User: The target is a bacterial copper chaperone: MTITLTVNGMNCGHCTQTITKAIMAIDAKATVETDIPSKTVKVSTEVDREKISAAVVDAGYDVLSIV

The starting antibody Fv, numbered sequentially along each chain, is: VH: QVQLVQSGAEVKKPGASVKVSCKGSGYTFTDYVMHWVRQAPGQRLEWIGEIIPADGSTKYNQKFKGRVTLTVDISASTAYMELSSLRSEDTAVYYCARGRPVGSTSTAFAIWGQGTLVTVSS VL: DVVMTQSPLSLPVTPGEPASISCRSSQSVLDSEGYNYLNWYLQKPGQSPQLLIYGGAYRRSGVPDRFSGSGSGTDFTLKISRVEAEDVGVYYCMQTLQLPPTFGQGTKVEIK

Predicted complex (target, then binder):
């Protein structure tokens, strides 16, 4: 399934790498597409959306919405 | 699991200095800003300052500038807060808190150490 | 410094009843992109603060949905829809838009 997170504080390439690593750590098969201007993270995953959100929050970023 | 473990309680005389340690584990120490916050008995939380472990750069609350020094030992994944010229009003619990990733504008403190009581009495 | 003012400072509640805590800032904590740099913490007796709400309204993962945050700019509210015994402690708001980050005085929630 594909989910889209809106994230505050994702400002740079280090930010996108950290978010991607956090998601990949809970699902190595996930695909992650980040977009800094729109503040979005698109994830193709079989892992529950709440676990993906928690991984991003635990990495230090504010999840504002999940679609 | 991400964890911040602080050094034990201290009893100091006025005019002395104290150095509190905060060891991070379960994450890449240099990726996150480290903050220090204190809480005097019955008082609100008060931010002391922050340090970026990768380059040692700091920002301090001006109330403490000149008396506080924040440092890190990257190889030990440990942050230190040193407060000098102690006064009785410096009696407080001192916390380290992991801030946001370096380069992020987010600033919530989601991971806190257990706190270190520093007592200053004559 | 941005002054954070909480009310009430003491809030005795009957278990199962709602609680509401106000936090006002002396300056807006809303950034140019519409994010409120306002966090809520609970400090249970003898424990470190724990983050409940970030951005004024967003629950941290694992926080029960009886906790809700609302407000924007300078006026914020934390609500607990049905207070439980484990909710006892001191609640703090914190702004992080301006240096230094500053906290409210705290609201002590206790069971009466």
């Amino acid at each position: 399934m594909t989910i889209t997170l809106t994230v505050n504080g994702m400002n740079c390439g280090h930010c996108t790498q950290t978010i991607t690593k956090a998601i990949m750590a809970i699902d190595a098969k996930a695909t992650v597409e980040t977009d800094i201007p729109s503040k979005t993270v698109k994830v193709s995953t079989e892992v529950d959306r709440e676990k993906i959100s928690a991984a991003v929050v635990d990495a230090g970023y504010d999840v504002l919405s999940i679609v | 699991q991400v964890q911040l473990v602080q050094s034990g309680a201290e009893v100091k005389k006025p005019g002395a200095s104290v150095k509190v340690s905060c060891k991070g584990s379960g994450y890449t120490f240099t990726d996150y800003v480290m903050h220090w916050v204190r809480q005097a008995p019955g008082q609100r939380l008060e931010w002391i300052g922050e340090i970026i472990p990768a380059d040692g750069s700091t920002k301090y609350n001006q109330k403490f500038k000149g008396r506080v020094t924040l440092t890190v030992d990257i190889s030990a994944s440990t942050a230190y807060m040193e407060l000098s010229s102690l006064r009785s009003e410096d009696t407080a619990v001192y916390y380290c808190a992991r801030g946001r990733p370096v380069g992020s504008t987010s600033t919530a403190f989601a991971i806190w150490g257990q706190g270190t009581l520093v007592t200053v009495s004559s | 410094d941005v002054v954070m003012t909480q009310s009430p400072l003491s809030l005795p509640v009957t278990p199962g009843e709602p609680a509401s805590i106000s936090c006002r800032s002396s300056q807006s904590v809303l950034d140019s992109e519409g994010y409120n740099y306002l966090n809520w913490y609970l400090q249970k007796p003898g424990q470190s603060p724990q983050l409940l709400i970030y951005g004024g309204a967003y629950r941290r993962s694992g926080v029960p949905d009886r906790f809700s945050g609302s407000g924007s700019g300078t006026d914020f509210t934390l609500k607990i829809s049905r207070v439980e015994a484990e909710d006892v402690g001191v609640y703090y708001c914190m702004q992080t838009l301006q240096l230094p980050p500053t906290f409210g005085q705290g609201t002590k929630v206790e069971i009466k």

Model: All structures and effects described here are computed predictions, and none is confirmed by experiment.

User: With H: and L: marking the antibody's heavy and light chains, and target residues unprefixed, should tyrosine in place of H:Ser106 be avoided?

Model: Yes, predicted binding drops sharply. This CDR-H3 serine hydrogen-bonds to the target's Asp62, and the mutant cannot be placed reliably, perhaps because the ring has no room. The starting design remains the current lead.

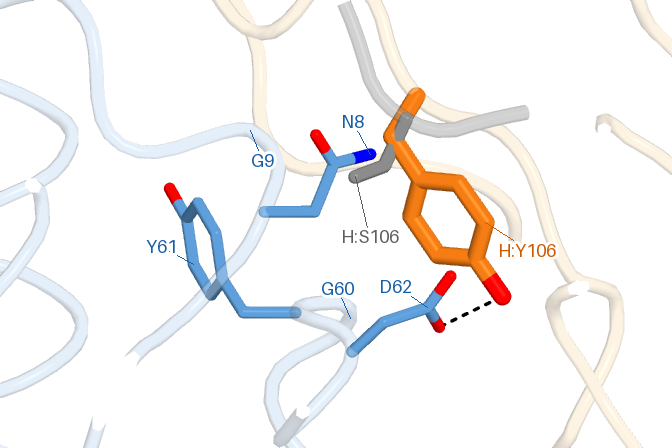
Tyrosine (orange) replaces H:Ser106 (gray) near the target's Asn8, Gly60 and Asp62 (blue). The close-ups each come from a single predicted structure, whose polar contacts are dashed; the text counts only contacts that most of the models share.

User: Are glutamate in place of H:Ser57, serine in place of L:Asn36 and tyrosine in place of L:Arg60 together predicted to strengthen or weaken binding?

Model: They are predicted to strengthen it, making this the current lead. In CDR-L2, the arginine only grazes Val57 and Asp58 on a target helix, whereas tyrosine rests against Val57 and hydrogen-bonds to Asp58, though L:Ser61 leaves Ala54. The other two positions make no lasting contact, so tyrosine is a plausible contributor, but its effect is not isolated.

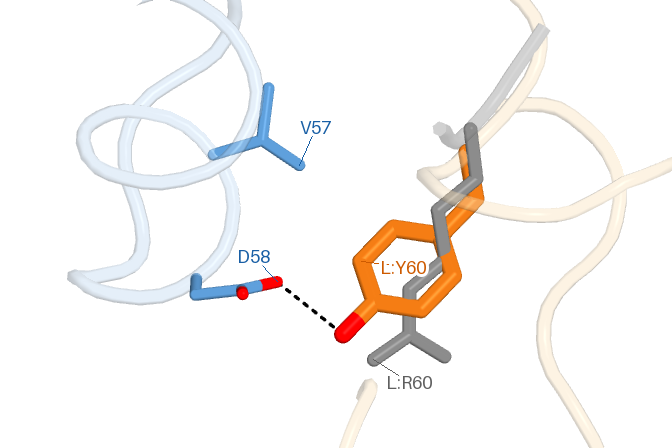
Tyrosine replaces L:Arg60 beside Val57 and Asp58.

User: Suppose we had leucine in place of H:Asp31, tryptophan in place of H:Ser104 and arginine in place of L:Tyr54. Would this be a poorer binder?

Model: Yes, a far poorer one is predicted. The original residues touch His14, Gly9 and Tyr61, and the Val57, Asp62 and Val63 patch, respectively. With all three changed, no dependable arrangement emerges, and blame cannot be assigned.

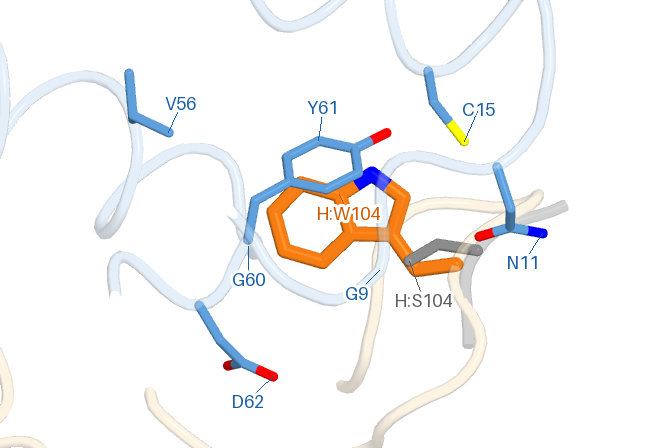
Tryptophan replaces H:Ser104 near Gly9, Asn11 and Tyr61, with the mutant overlaid on the earlier pose.

User: Do phenylalanine in place of H:Tyr32, proline in place of H:Ala108 and arginine in place of H:Ala110 reduce the hold on the target?

Model: Yes, the modelled hold is reduced. Phenylalanine still lies against Ala59 but lacks the hydroxyl that bonds to its backbone. Where neither alanine makes steady contact, proline brushes Asp62, and arginine forms a salt bridge with it and bonds to the Gly60 and Tyr61 backbone. However, H:Thr105, H:Ser106 and L:Tyr60 lose hydrogen bonds, which may help outweigh those gains.

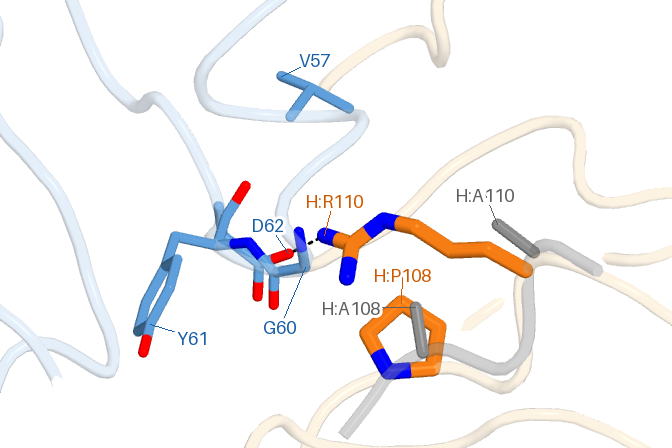
Arginine replaces H:Ala110 and proline replaces H:Ala108 near Gly60, Tyr61 and Asp62.

User: If we swap in histidine in place of H:Asp31, does the antibody hold on any differently?

Model: Yes, it is predicted to lose much of its hold. Either residue at this CDR-H1 position sits against His14, so the contacts do not explain the drop.

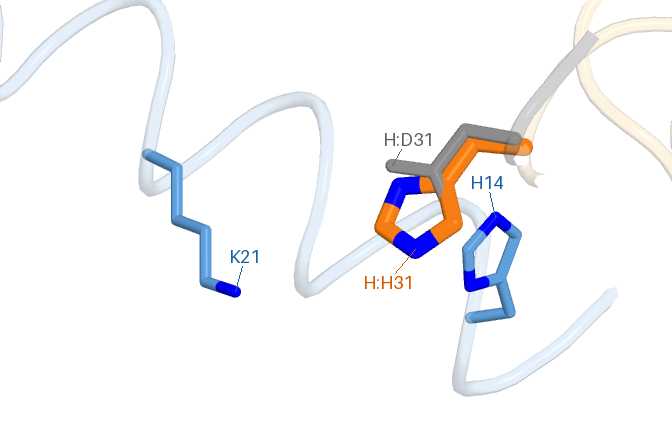
Histidine replaces H:Asp31 near His14 and Lys21.

User: Should methionine in place of H:Ala108 be avoided?

Model: No, it greatly boosts predicted binding and joins the current lead. Alanine has no stable contact, while methionine reaches from CDR-H3 across Val57, Gly60, Tyr61 and Asp62, probably filling unused space with its flexible, nonpolar chain. H:Asp31 gains hydrogen bonding to His14, and H:Thr107 to Asp62, although H:Ser106 loses its bond to Asp62 and L:Tyr60 its bond to Asp58.

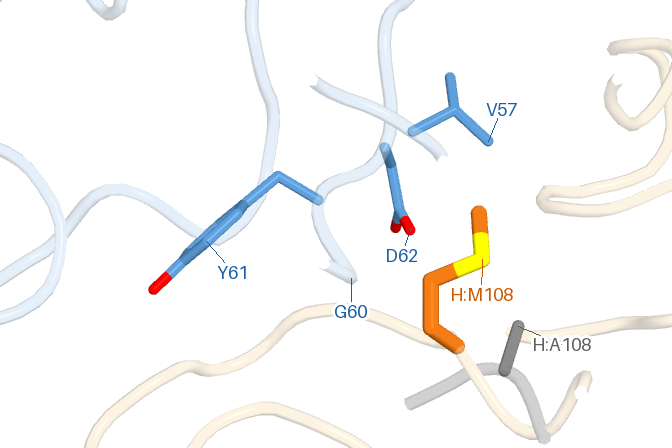
Methionine replaces H:Ala108 beside Val57, Gly60, Tyr61 and Asp62.

User: Is the mutant with proline in place of H:Val102, phenylalanine in place of L:Tyr58 and aspartate in place of L:Leu99 predicted to bind more strongly or more weakly?

Model: Much more weakly, by prediction. Proline gives up valine's faint touch on His14, phenylalanine keeps the Leu64 contact, and neither L:Leu99 nor its replacement engages the target. The antibody shifts: H:Arg100 pairs with Asp62, but H:Tyr32 leaves Ala59 and H:Asp31 loses its bond to His14. Which edit drives this is unclear.

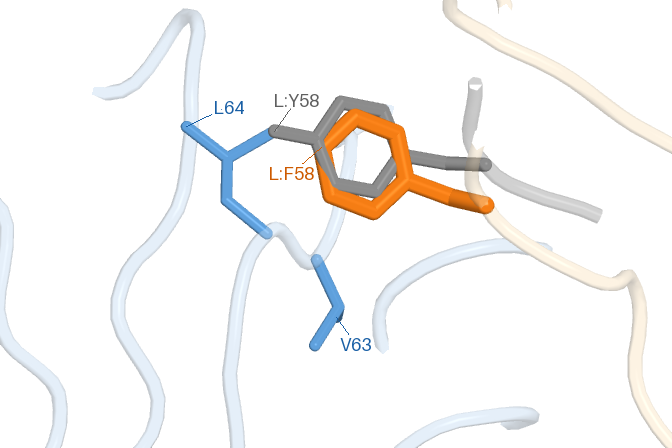
Phenylalanine replaces L:Tyr58 near Val63 and Leu64.

User: Suppose phenylalanine were present in place of L:Tyr54. Would the antibody become a poorer binder?

Model: Yes, it is expected to be poorer. This framework tyrosine hydrogen-bonds to the backbone of Val63 in a target strand. Phenylalanine stays against Asp62 and Val63 but loses that bond and the Val57 contact, suggesting that the hydroxyl anchors the ring.

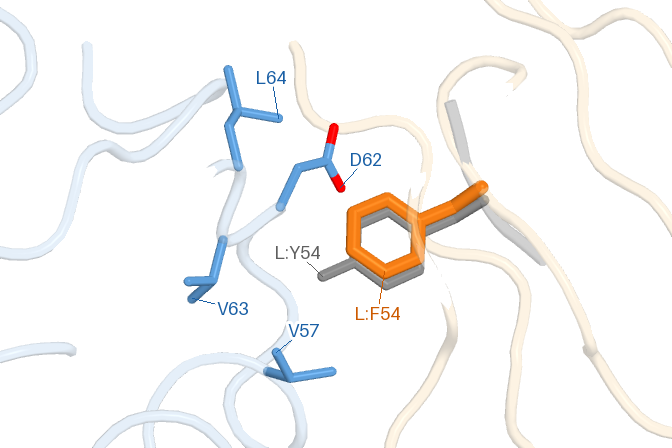
Phenylalanine replaces L:Tyr54 beside Val57, Asp62 and Val63.

User: Do tyrosine in place of H:Gly103, glycine in place of H:Thr107 and leucine in place of L:Tyr60 loosen the hold?

Model: Yes, the computed hold is far looser. The new tyrosine keeps the backbone bond to Asn11 and reaches His14, but glycine gives up threonine's bonds to Asp62, and leucine hardly reaches Val57. H:Asp31, H:Thr105 and H:Met108 also lose contacts, and no single edit can be blamed.

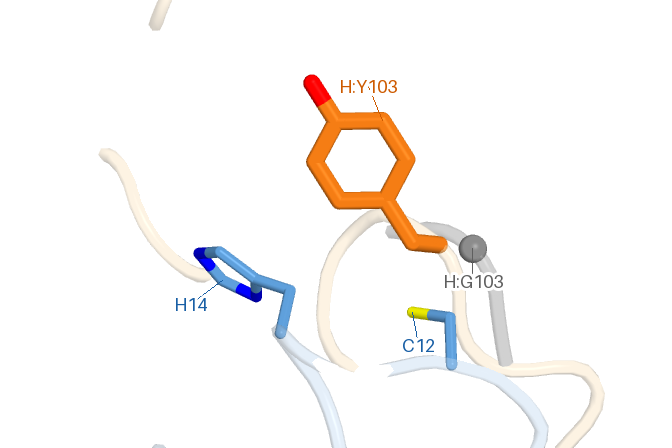
Tyrosine replaces H:Gly103 near Cys12 and His14.

User: With asparagine in place of H:Asp31, is the hold any different?

Model: Yes, the predicted hold weakens. Aspartate hydrogen-bonds to His14 in the current lead, whereas asparagine only skims it, and H:Ser104 loses its bond to Gly9. Since histidine also fares poorly here, the negative charge may matter.

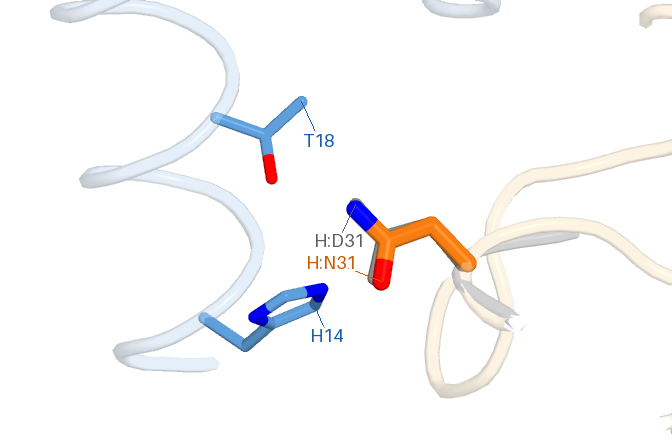
Asparagine replaces H:Asp31 near His14 and Thr18.

User: Should asparagine in place of H:Arg98 be avoided?

Model: Yes, modelled binding falls steeply. From the base of CDR-H3, arginine hydrogen-bonds to the backbone of Asp58, which asparagine seems too short to reach. Bonds from H:Asp31 to His14 and from H:Thr107 to Asp62 also vanish, though H:Ser106 regains Asp62.

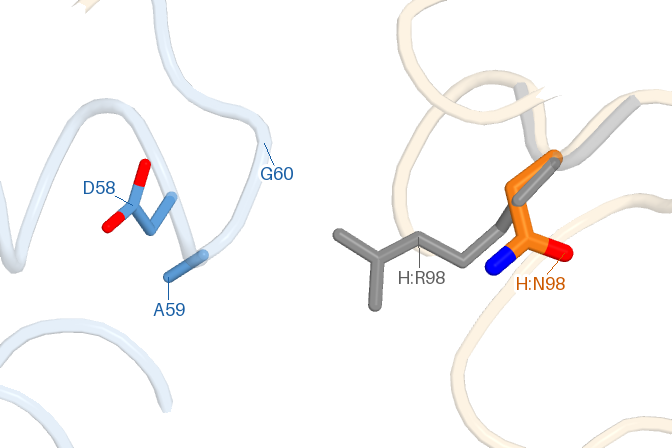
Asparagine replaces H:Arg98 near Asp58, Ala59 and Gly60.

User: Is histidine in place of H:Ser104 predicted to strengthen or weaken binding?

Model: It is predicted to weaken it severely. Serine bonds to the backbone of Gly9, and with histidine no trustworthy complex forms. The spot probably needs a small side chain, which also fits the earlier mutant carrying tryptophan here.

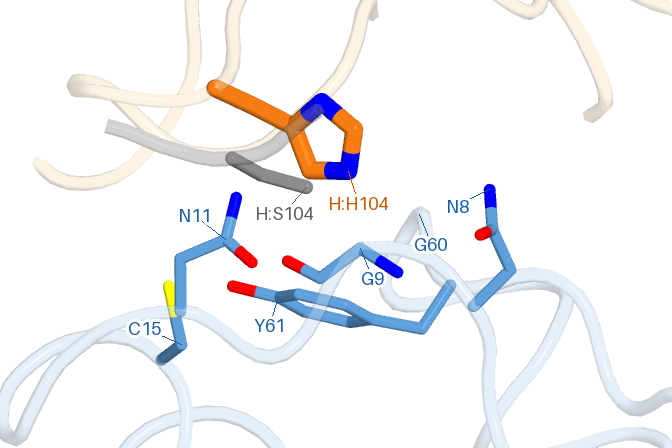
Histidine replaces H:Ser104 near Gly9, Asn11 and Tyr61.

User: Suppose we had phenylalanine in place of H:Pro101. Would binding be poorer?

Model: Yes, predicted binding is far poorer. Proline nestles against Gly60 and Tyr61, and the mutant's placement is uncertain. Proline's compact, rigid ring may both fit this target loop and shape CDR-H3.

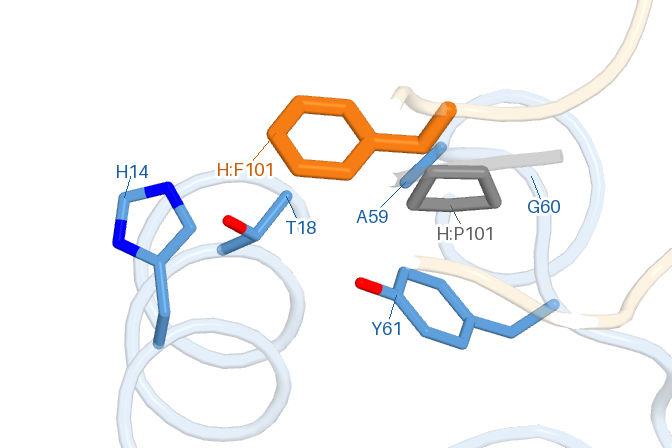
Phenylalanine replaces H:Pro101 near Ala59, Gly60 and Tyr61.

User: Does glycine in place of H:Thr105 reduce the hold?

Model: Yes, the predicted hold is reduced. Threonine's backbone bonds to Asn8 and Asn11, while glycine's bonds to Gly9 instead. H:Ser104 loses its own bond to Gly9, and H:Asp31 its bond to His14. Added flexibility may let the loop settle less favorably.

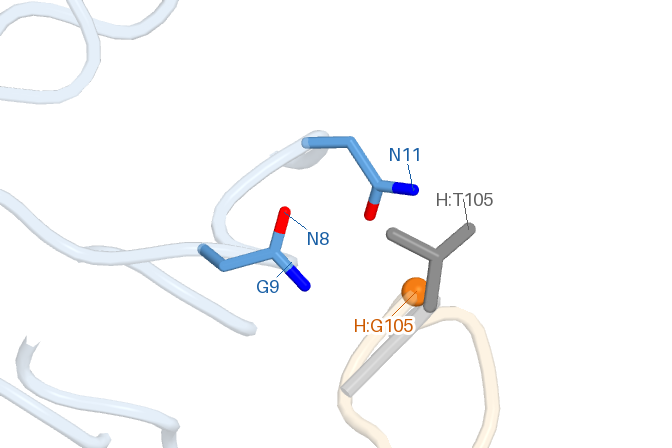
Glycine replaces H:Thr105 near Asn8, Gly9 and Asn11.

User: If we swap in histidine in place of L:Tyr54, does the hold change?

Model: Yes, it weakens greatly in the prediction. Histidine retains only Asp62, losing Val57 and Val63, and H:Thr107 and H:Met108 lose some packing. Given phenylalanine's milder setback, both tyrosine's hydrophobic ring and its hydroxyl appear useful.

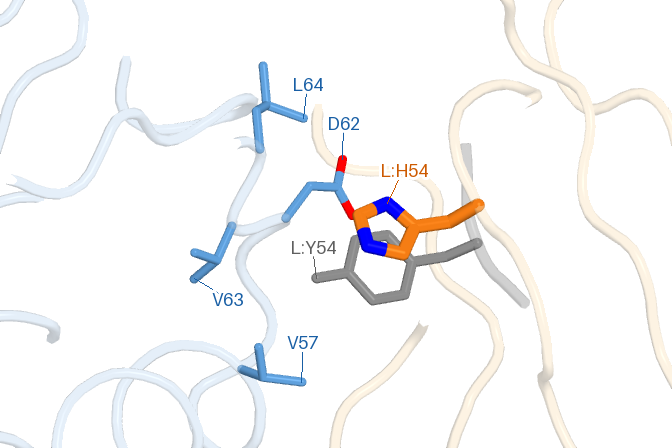
Histidine replaces L:Tyr54 near Val57, Asp62 and Val63.

User: Should we avoid combining leucine in place of H:Gly103, phenylalanine in place of H:Met108 and tryptophan in place of L:Tyr54?

Model: Yes, expected binding drops heavily. The glycine's backbone bonds to Asn11, and the other two residues cover the patch around Val57 and Asp62. With all three enlarged, the antibody finds no convincing position. Crowding is plausible, but its source is unresolved.

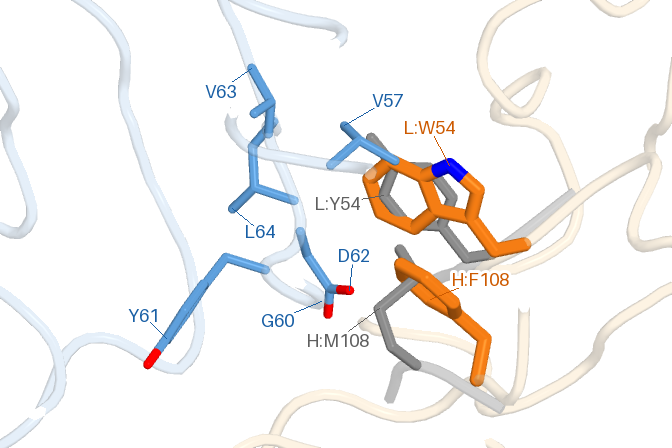
Tryptophan replaces L:Tyr54 and phenylalanine replaces H:Met108 near Val57, Asp62 and Val63.

User: Is arginine in place of H:Met108 predicted to strengthen or weaken binding?

Model: It is predicted to weaken it greatly. Arginine forms a salt bridge with Asp62 and bonds to the backbones of Val57 and Tyr61, but of methionine's packing only Gly60 remains, and H:Thr107 lets go of Asp62. Polar bonds apparently cannot substitute for the nonpolar fit.

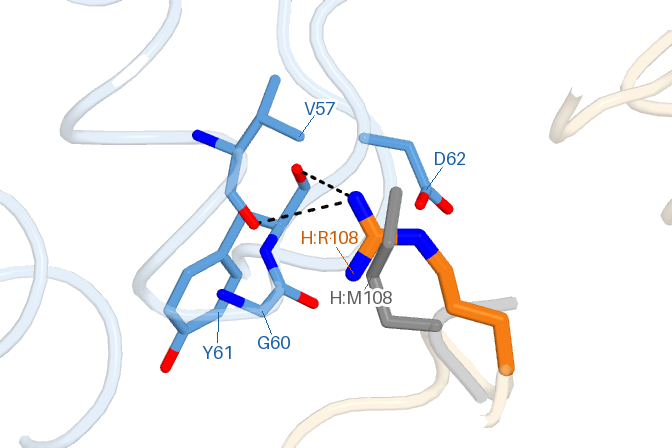
Arginine replaces H:Met108 beside Val57, Gly60, Tyr61 and Asp62.

User: Suppose glycine in place of H:Thr107 were the only edit. Would this be a poorer binder?

Model: No, a better one is predicted, and it becomes the current lead. Glycine gives up threonine's side-chain contacts with Asp62 but keeps the backbone bond. H:Ser106 and the H:Met108 backbone now bond to Asp62 too, and L:Tyr37 to Asn8, although methionine leaves Tyr61. Less bulk may help the loop close around Asp62. The earlier mutant containing this glycine therefore probably suffers from its other edits or their combination.

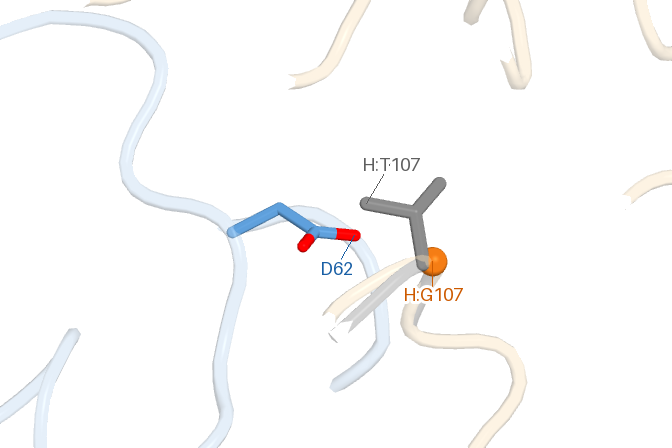
Glycine replaces H:Thr107 beside Asp62.

User: Which design comes out best, and what does this target want from a binder?

Model: The current lead, carrying H:Glu57, H:Gly107, H:Met108, L:Ser36 and L:Tyr60, has a confidently modelled interface and far better predicted binding than the start.

Its sequence is: VH: QVQLVQSGAEVKKPGASVKVSCKGSGYTFTDYVMHWVRQAPGQRLEWIGEIIPADGETKYNQKFKGRVTLTVDISASTAYMELSSLRSEDTAVYYCARGRPVGSTSGMFAIWGQGTLVTVSS VL: DVVMTQSPLSLPVTPGEPASISCRSSQSVLDSEGYSYLNWYLQKPGQSPQLLIYGGAYRYSGVPDRFSGSGSGTDFTLKISRVEAEDVGVYYCMQTLQLPPTFGQGTKVEIK

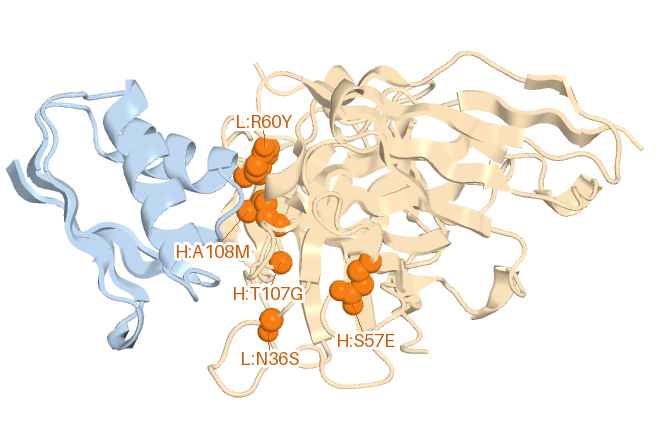
The final complex shows the target in pale blue, the antibody in pale orange and the changed side chains as orange spheres.

The predictions favor a CDR-H3 that fits closely against the target's Gly9, Asn11 and Gly60 to Asp62. That means proline at H:101, small serines at H:104 and H:106, threonine at H:105, glycine at H:107 and flexible, nonpolar methionine at H:108. Around these, they favor acidic H:Asp31 facing His14, with H:Tyr32 and the long H:Arg98 bonding to the backbone of Ala59 and Asp58.

On the light chain, they favor tyrosine at L:54 for both packing and backbone bonding at Val63. L:Tyr35, L:Tyr37, L:Tyr58, L:Tyr60 and the salt bridge from L:Glu33 to Lys39 complete the modelled interface, though none is tested alone. The predictions disfavor aromatic rings at H:101, H:104 and H:106, shortening H:Arg98, removing the charge of H:Asp31, and trading the packing of H:Met108 for a salt bridge.